Engineer: A lone tryptophan sits in a loop of this site, among acidic residues, leucines and a methionine. The target is a CATRA-Associated Small Protein domain-containing protein from Pseudonocardiaceae.

Target sequence: MLEREARNDALDVLDDLLGWELPSDRWPEVSARLTALAAAVRANDSAGVTAATVQLELISPLMGPGMGKEPTVPPTDAVREQQAEIVDSLRDKPDDDHPRTG

Starting nanobody: QVQLVESGGGLVQAGGSLRLSCGASGTGVRMRAVGWYRQASGKQRELVASIGSSGRTKYADSVKGRFTISRDNAKNTVYLQMNSLKPEDTAVYYCKALILYDGTNSYYWGQGTQVTVSS

A model of the two together, with the target as the first chain:
């Protein structure tokens, strides 16, 4: 039971992540933050999902620590698999039943 | 296809203001995350300000309180309002954006706009 806003924000950042390019030694930190996000999703913890989503975005190429001179690389296969599993989990979860006014 | 168009650079007196724009054009183009970078002559390119997909902003310490990044979703445009400009702000300013186009996120760079602050 995740609030729609928390779910949609997580899906947005997870989709963005597939286009990130980071120094190779930064991907383990991304993996750790994906692990935290996954745990919040499993717990149906909307506040936890929102917090983990913010922490994930803060290490993105445009939000994180300043650019180094190091070569950057796209996500590893392991990170891509983590991302896909979380996306699948988010799509399998029902939204909170709060009204959507159209 | 996808184009990033920068504008708003120029010559300004110290203490003055400029507003830079970075717009994305093209069918089915969405700007996701956007950063403004600058490169002074003989220096490394540095991130000045960024706005993420969630709307969260971040600023380099050297510009906090003087620069403001914002976006206009209807125009697919991001702005950098630069106030209280100093000669140290003189640089070529570049927009870099993560853009969703045709189901794919990719980074694009603008070609840069010169900002010159005279004392």
């Amino acid at each position: 039971m995740l609030e729609r806003e928390a779910r949609n924000d997580a899906l947005d950042v997870l989709d963005d992540l597939l286009g990130w390019e980071l120094p190779s030694d930064r991907w383990p930190e991304v993996s750790a933050r994906l692990t935290a996000l996954a745990a919040a999703v499993r717990a149906n913890d909307s506040a936890g999902v929102t917090a983990a989503t913010v922490q994930l975005e803060l290490i993105s190429p445009l939000m994180g620590p300043g650019m180094g001179k190091e070569p950057t690389v796209p996500p590893t296969d392991a990170v891509r698999e983590q991302q896909a599993e979380i996306v699948d989990s988010l799509r399998d979860k029902p939204d909170d039943d709060h009204p959507r006014t159209g | 296809q996808v184009q990033l168009v920068e504008s708003g650079g120029g010559l300004v007196q110290a203490g003055g203001s400029l507003r830079l724009s970075c717009g994305a054009s093209g069918t089915g183009v969405r700007m996701r995350a956007v950063g403004w970078y600058r490169q002074a002559s003989g220096k490394q390119r540095e991130l000045v300000a960024s706005i993420g997909s969630s709307g969260r902003t971040k600023y380099a310490d050297s510009v906090k309180g003087r620069f403001t990044i914002s976006r206009d979703n209807a125009k697919n445009t991001v702005y950098l309002q630069m106030n209280s400009l100093k000669p140290e702000d003189t640089a070529v300013y570049y927009c870099k954006a993560l853009i969703l186009y045709d189901g794919t996120n990719s980074y694009y760079w603008g070609q840069g706009t010169q900002v010159t602050v005279s004392s």

Analyst: Every structure and change in binding here is computed, with no measurement to confirm it. Numbering runs sequentially along each chain, without an antibody scheme. That tryptophan is the target's Trp20. The site also includes helical residues such as Asp12, Asp16 and Glu57, and a loop running from Pro61 to Pro65.

Engineer: The binder's Ser50, in CDR2, rests on the target's Leu62 and hydrogen-bonds to its backbone. Does S50N weaken binding?

Analyst: Yes, sharply, in the prediction. No reliable pose emerges. The larger amide may not fit where a short hydroxyl reaches the backbone.

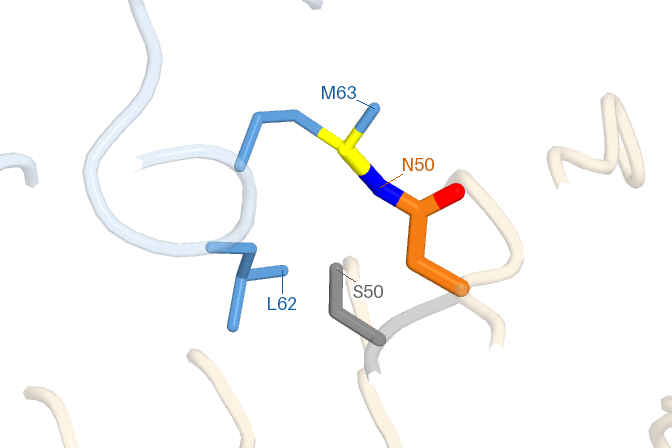
S50N beside the target's Leu62 and Met63, with the old side chain gray, the new one orange and target residues blue. Only one of the repeated predictions is pictured each time, with dashes for its possible hydrogen bonds; the text follows the consensus of the predictions, so the two can differ.

Engineer: Ile51 in CDR2 grazes the target's Met63, and Leu98 in CDR3 lies against its Asp16 and Gly19. Does the I51W, L98K variant lose affinity?

Analyst: Yes, a large loss is predicted, and the placement becomes uncertain. Either tryptophan's bulk or lysine's charge could be responsible.

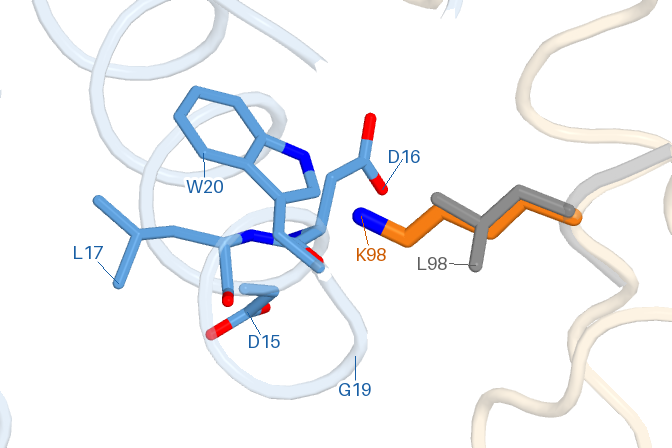
L98K near the target's Asp16 and Gly19, overlaid on the parent pose.

Engineer: The binder's Asn105, also in CDR3, hydrogen-bonds to the backbone of the target's Asp15. What does N105L, together with L98F, do to affinity?

Analyst: It lowers predicted affinity and leaves the pose unresolved. Leucine cannot make that side-chain bond, and phenylalanine may crowd the helix, but their effects are inseparable here.

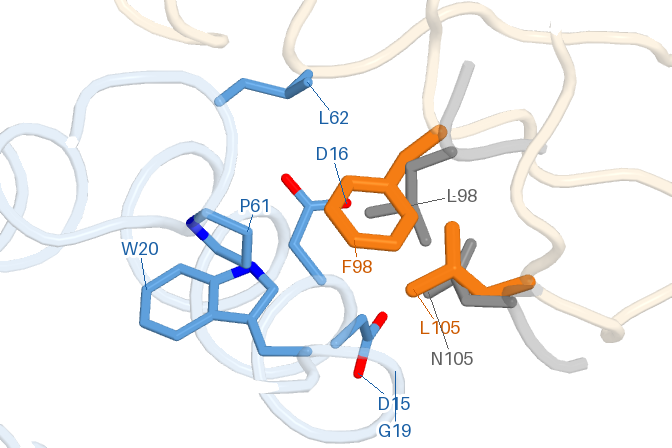
L98F and N105L near the target's Asp15, Asp16 and Gly19.

Engineer: Lys58 in CDR2 lies along the target's Met63 and hydrogen-bonds to its backbone. Is K58A a good or bad idea for binding?

Analyst: Bad, by the prediction: binding drops steeply, with no dependable pose. Alanine has neither the reach nor the amine, so it probably forfeits both interactions.

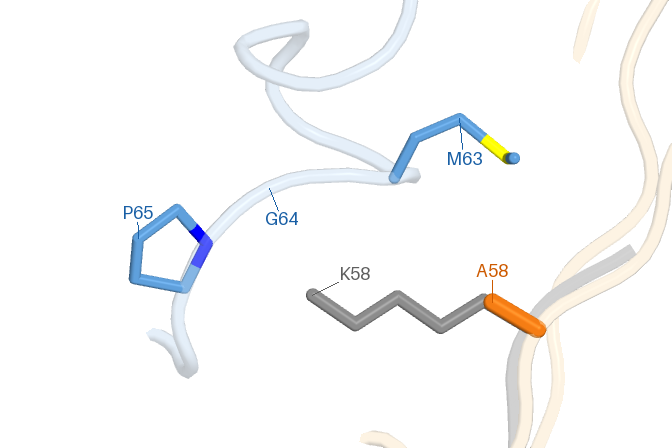
K58A near the target's Met63, Gly64 and Pro65, overlaid on the parent pose.

Engineer: Back to the binder's Ile51, which only brushes the target's Met63. Could I51K cost some grip?

Analyst: No, the modelled grip stays about as before. Lysine makes no lasting target contact, and the binder's Tyr107 loses its packing on Trp20. Position 51 seems peripheral to the interface. The substitution is not kept.

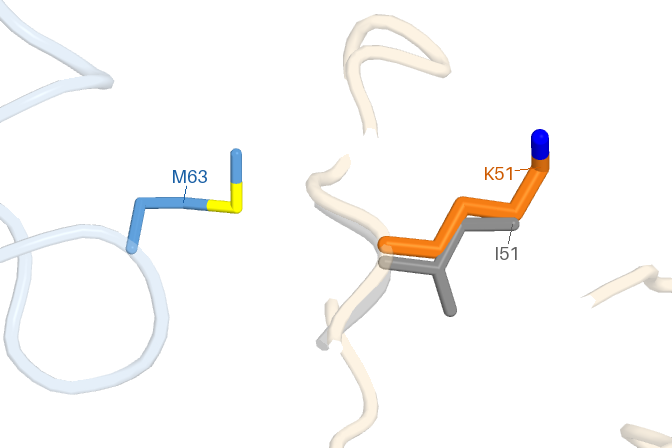
I51K beside the target's Met63.

Engineer: Does K58R, replacing the binder's lysine that bonds to and lies along Met63, weaken binding?

Analyst: Yes, predicted binding weakens, and the docking is uncertain. Positive charge alone appears insufficient, so lysine's length and compact tip may be what suits that backbone.

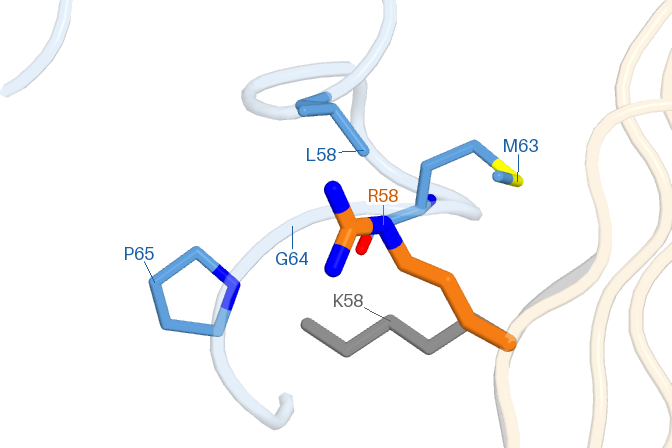
K58R near the target's Leu58 and Met63, overlaid on the parent pose.

Engineer: Tyr107 in CDR3 sits against the target's Trp20, Pro61 and Leu62. Does the Y107L variant lose affinity?

Analyst: Yes, the computed loss is large, and no convincing arrangement appears. Leucine is hydrophobic but may cover this patch less well than a flat ring.

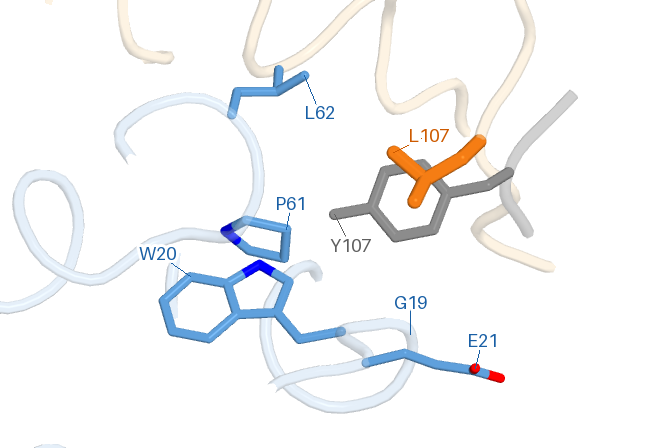
Y107L near the target's Trp20, Pro61 and Leu62.

Engineer: What does Y107V, at that same patch, do to affinity?

Analyst: It lowers it in the model, though less drastically. The pose is again unsettled, so contacts cannot explain why the smaller valine costs less.

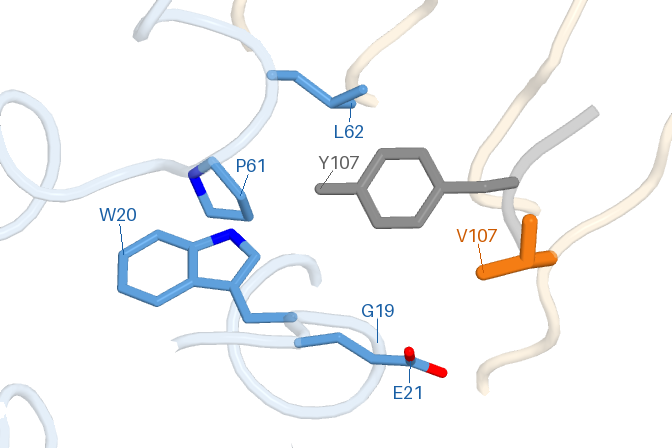
Y107V near the target's Trp20, Pro61 and Leu62.

Engineer: Ser53 in CDR2 hydrogen-bonds to the target's Asp16 and, through its own backbone, to Glu57. Is S53Q a good or bad idea?

Analyst: Bad as modelled: binding drops and the pose is doubtful. Glutamine can donate hydrogen bonds, but is probably too long for a loop lying this close to both acids.

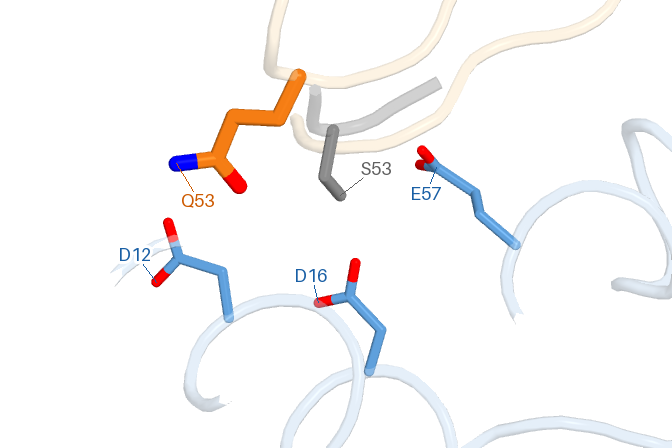
S53Q near the target's Asp16 and Glu57, overlaid on the parent pose.

Engineer: Arg32 in CDR1 forms salt bridges with the target's Asp12 and Asp16, bonds to the Asp12 backbone and leans on Asp16. Could R32K plus N105Y, replacing the asparagine bonded to Asp15, cost some grip?

Analyst: Yes, the predicted grip loosens, without a trustworthy pose. Lysine may bridge two carboxylates less well than arginine's forked tip, though the tyrosine could also contribute.

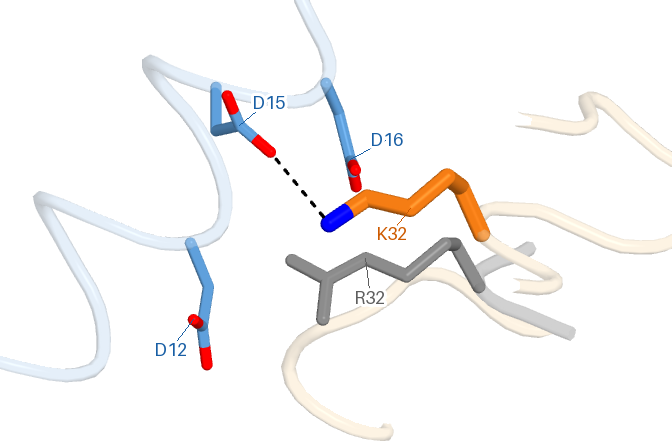
R32K near the target's Asp12, Asp15 and Asp16.

Engineer: Ser54 in CDR2 hydrogen-bonds to the target's Glu57. Does S54I weaken binding when combined with Y107D, which replaces the ring against Trp20, Pro61 and Leu62?

Analyst: No, predicted binding looks essentially unaffected. Ile54 meets the target's Asp9 and Val13, Asp107 holds no stable contact, and the binder's Leu98 leaves Gly19. New packing may offset the lost ring, but neither substitution is isolated. Neither is kept.

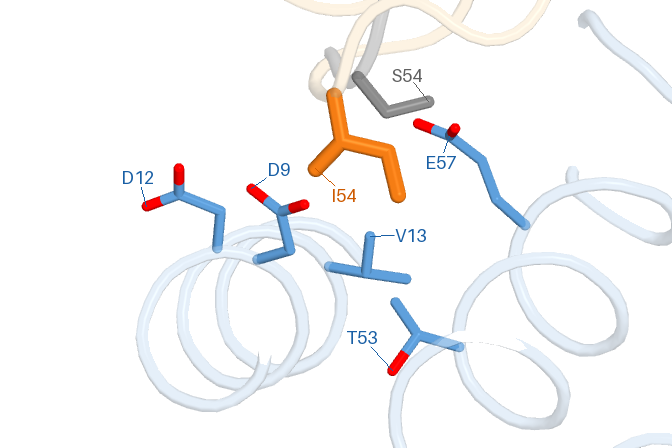
S54I near the target's Asp9, Val13 and Glu57.

Engineer: The binder's Leu98 rests on the target's Asp16 and Gly19. Does the L98W variant lose affinity?

Analyst: Yes, computed affinity falls, with no clear docking. Every variant replacing this leucine has fared worse, which suggests limited room against the helix, though only this one changes it alone.

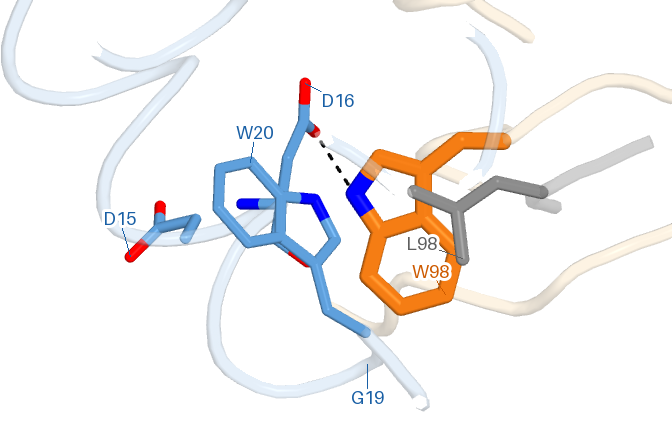
L98W near the target's Asp16, Gly19 and Trp20.

Engineer: What does I51P do to affinity, given the binder isoleucine's faint contact with Met63?

Analyst: It lowers predicted affinity, and the placement is unreliable. Since lysine is tolerated there, proline probably disturbs the backbone leading into the CDR2 contacts.

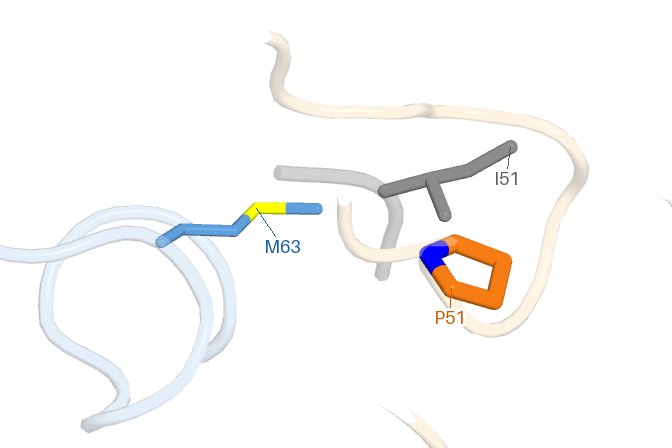
I51P beside the target's Met63.

Engineer: The binder's Ser54 bonds to the target's Glu57, and its Asn105 to the Asp15 backbone. Are S54T and N105F together a good or bad idea?

Analyst: Good, in the prediction: affinity rises greatly. Thr54 hydrogen-bonds to Glu57 through both side chain and backbone, and packs against Glu57 and Asp9. Phe105 lies over Asp15 and Asp16. Threonine adds a methyl while retaining a hydroxyl, and the ring covers helix surface, so both plausibly help, in unknown shares. This variant becomes the parent sequence.

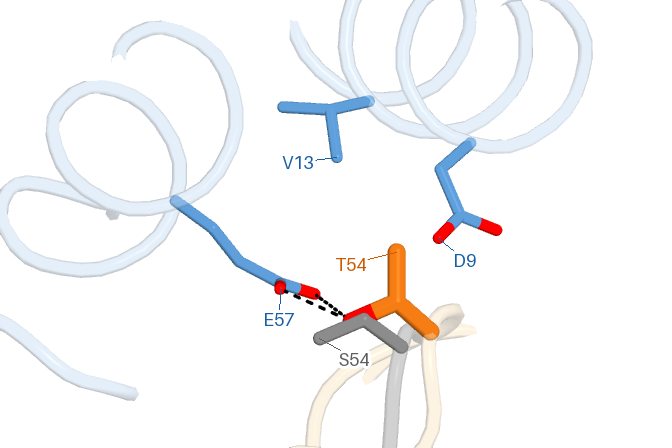
S54T near the target's Asp9, Val13 and Glu57.

Engineer: Could R32L with F105L cost some grip? They replace the binder's bridge to Asp12 and Asp16 and its new ring over Asp15 and Asp16.

Analyst: Yes, the modelled grip loosens. The binder adopts a different pose, with Leu32 just skimming the target's Met63 and Leu105 against its Val54 and Leu58. Removing both residues probably releases it from the acidic helix.

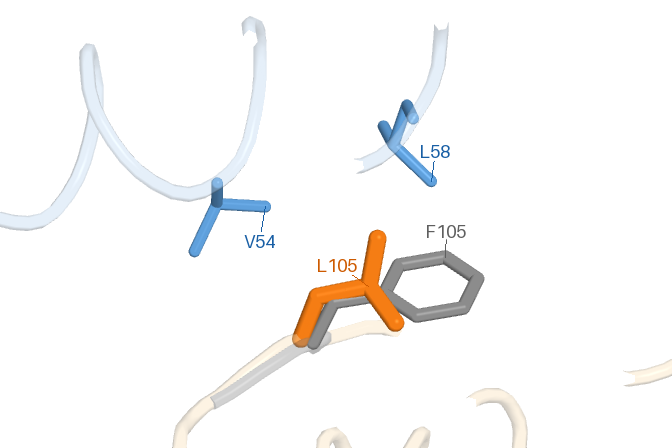
F105L near the target's Val54 and Leu58, with the old binder overlaid on the new pose.

Engineer: The binder's Thr54 touches the target's Asp9 and bonds to Glu57. Does T54D weaken binding?

Analyst: Yes, a severe drop is predicted, with no credible pose. A carboxylate between two acids is likely repelled, and it cannot replace the hydroxyl as a donor.

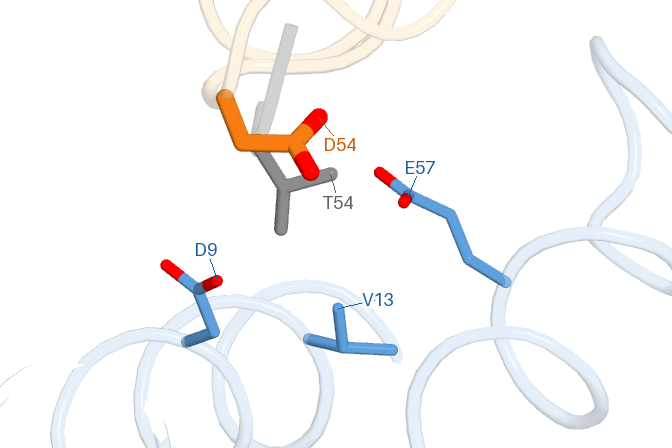
T54D near the target's Asp9 and Glu57, overlaid on the parent pose.

Engineer: Gly52 in CDR2 lightly touches the target's Glu57 and Met63, while the binder's Arg32 pairs with Asp12 and Asp16. Does the R32Y, G52V variant lose affinity?

Analyst: Yes, heavily, according to the model, which cannot settle on a placement. Tyrosine cannot form the salt bridges, and valine may crowd a tight spot. Either could suffice.

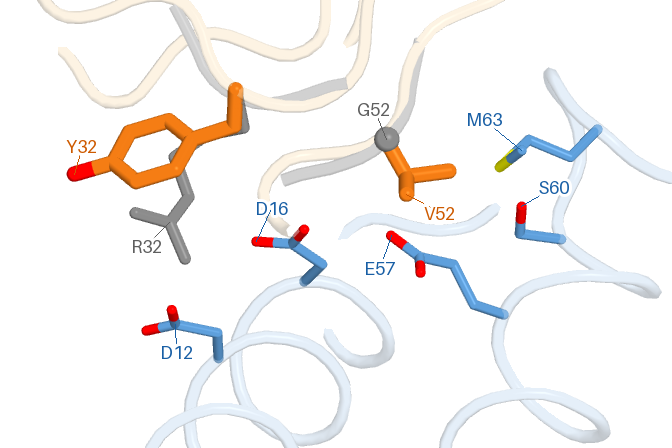
R32Y and G52V near the target's Asp12, Asp16, Glu57 and Met63, overlaid on the parent pose.

Engineer: In the parent sequence, Arg56 of CDR2 rests against the target's Val54 and Met63. What does R56L do to affinity?

Analyst: It raises predicted affinity. Leu56 retains both contacts and adds Glu57 and Leu58, although the binder's Ser50 stops packing against Leu62. Arginine had no salt bridge here, and leucine likely suits the largely nonpolar patch better. R56L joins the parent sequence.

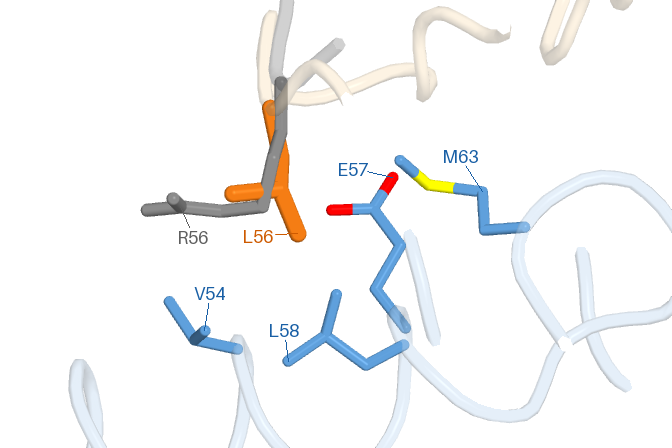
R56L among the target's Val54, Glu57, Leu58 and Met63.

Engineer: The binder's Tyr107 now contacts the target's Pro61 and Leu62. Is Y107I a good or bad idea?

Analyst: Bad, as computed: binding plunges and no firm pose remains. As with leucine and valine, a branched side chain seems a poor substitute for the ring.

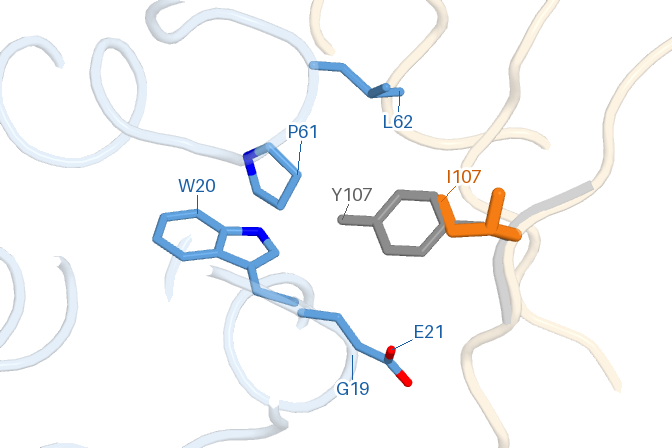
Y107I near the target's Pro61 and Leu62, overlaid on the parent pose.

Engineer: Which design comes out best overall?

Analyst: The one carrying S54T, R56L and N105F. It is predicted to bind far better than the starting nanobody, with moderate confidence in its interface.

Final sequence: QVQLVESGGGLVQAGGSLRLSCGASGTGVRMRAVGWYRQASGKQRELVASIGSTGLTKYADSVKGRFTISRDNAKNTVYLQMNSLKPEDTAVYYCKALILYDGTFSYYWGQGTQVTVSS

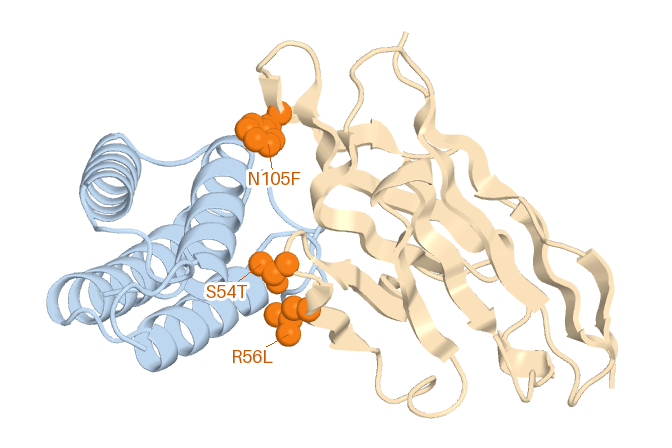
The final complex, with the target pale blue, the binder pale orange and side chains that differ from the start as orange spheres.

Engineer: So what does this target want from a binder?

Analyst: Along its acidic residues, the predictions favor Arg32 bridging Asp12 and Asp16, and short hydroxyl side chains, Ser53 and Thr54, toward Asp16 and Glu57. Leu98 and Phe105 cover the helix around Asp16, though Thr54 and Phe105 earn their support only as a pair. Toward the target's Pro61 to Met63 stretch, the predictions favor Ser50 and Lys58 bonding to the backbone and Tyr107 supplying a ring. Position 56 suits leucine, against the target's Val54, Leu58 and Met63.

They disfavor an acid at binder position 54, proline at 51, larger side chains at 50, 53 and 98, and alanine or arginine at 58. Branched aliphatic residues at 107 also fare poorly, and losing that ring is tolerated only in the variant pairing Y107D with S54I.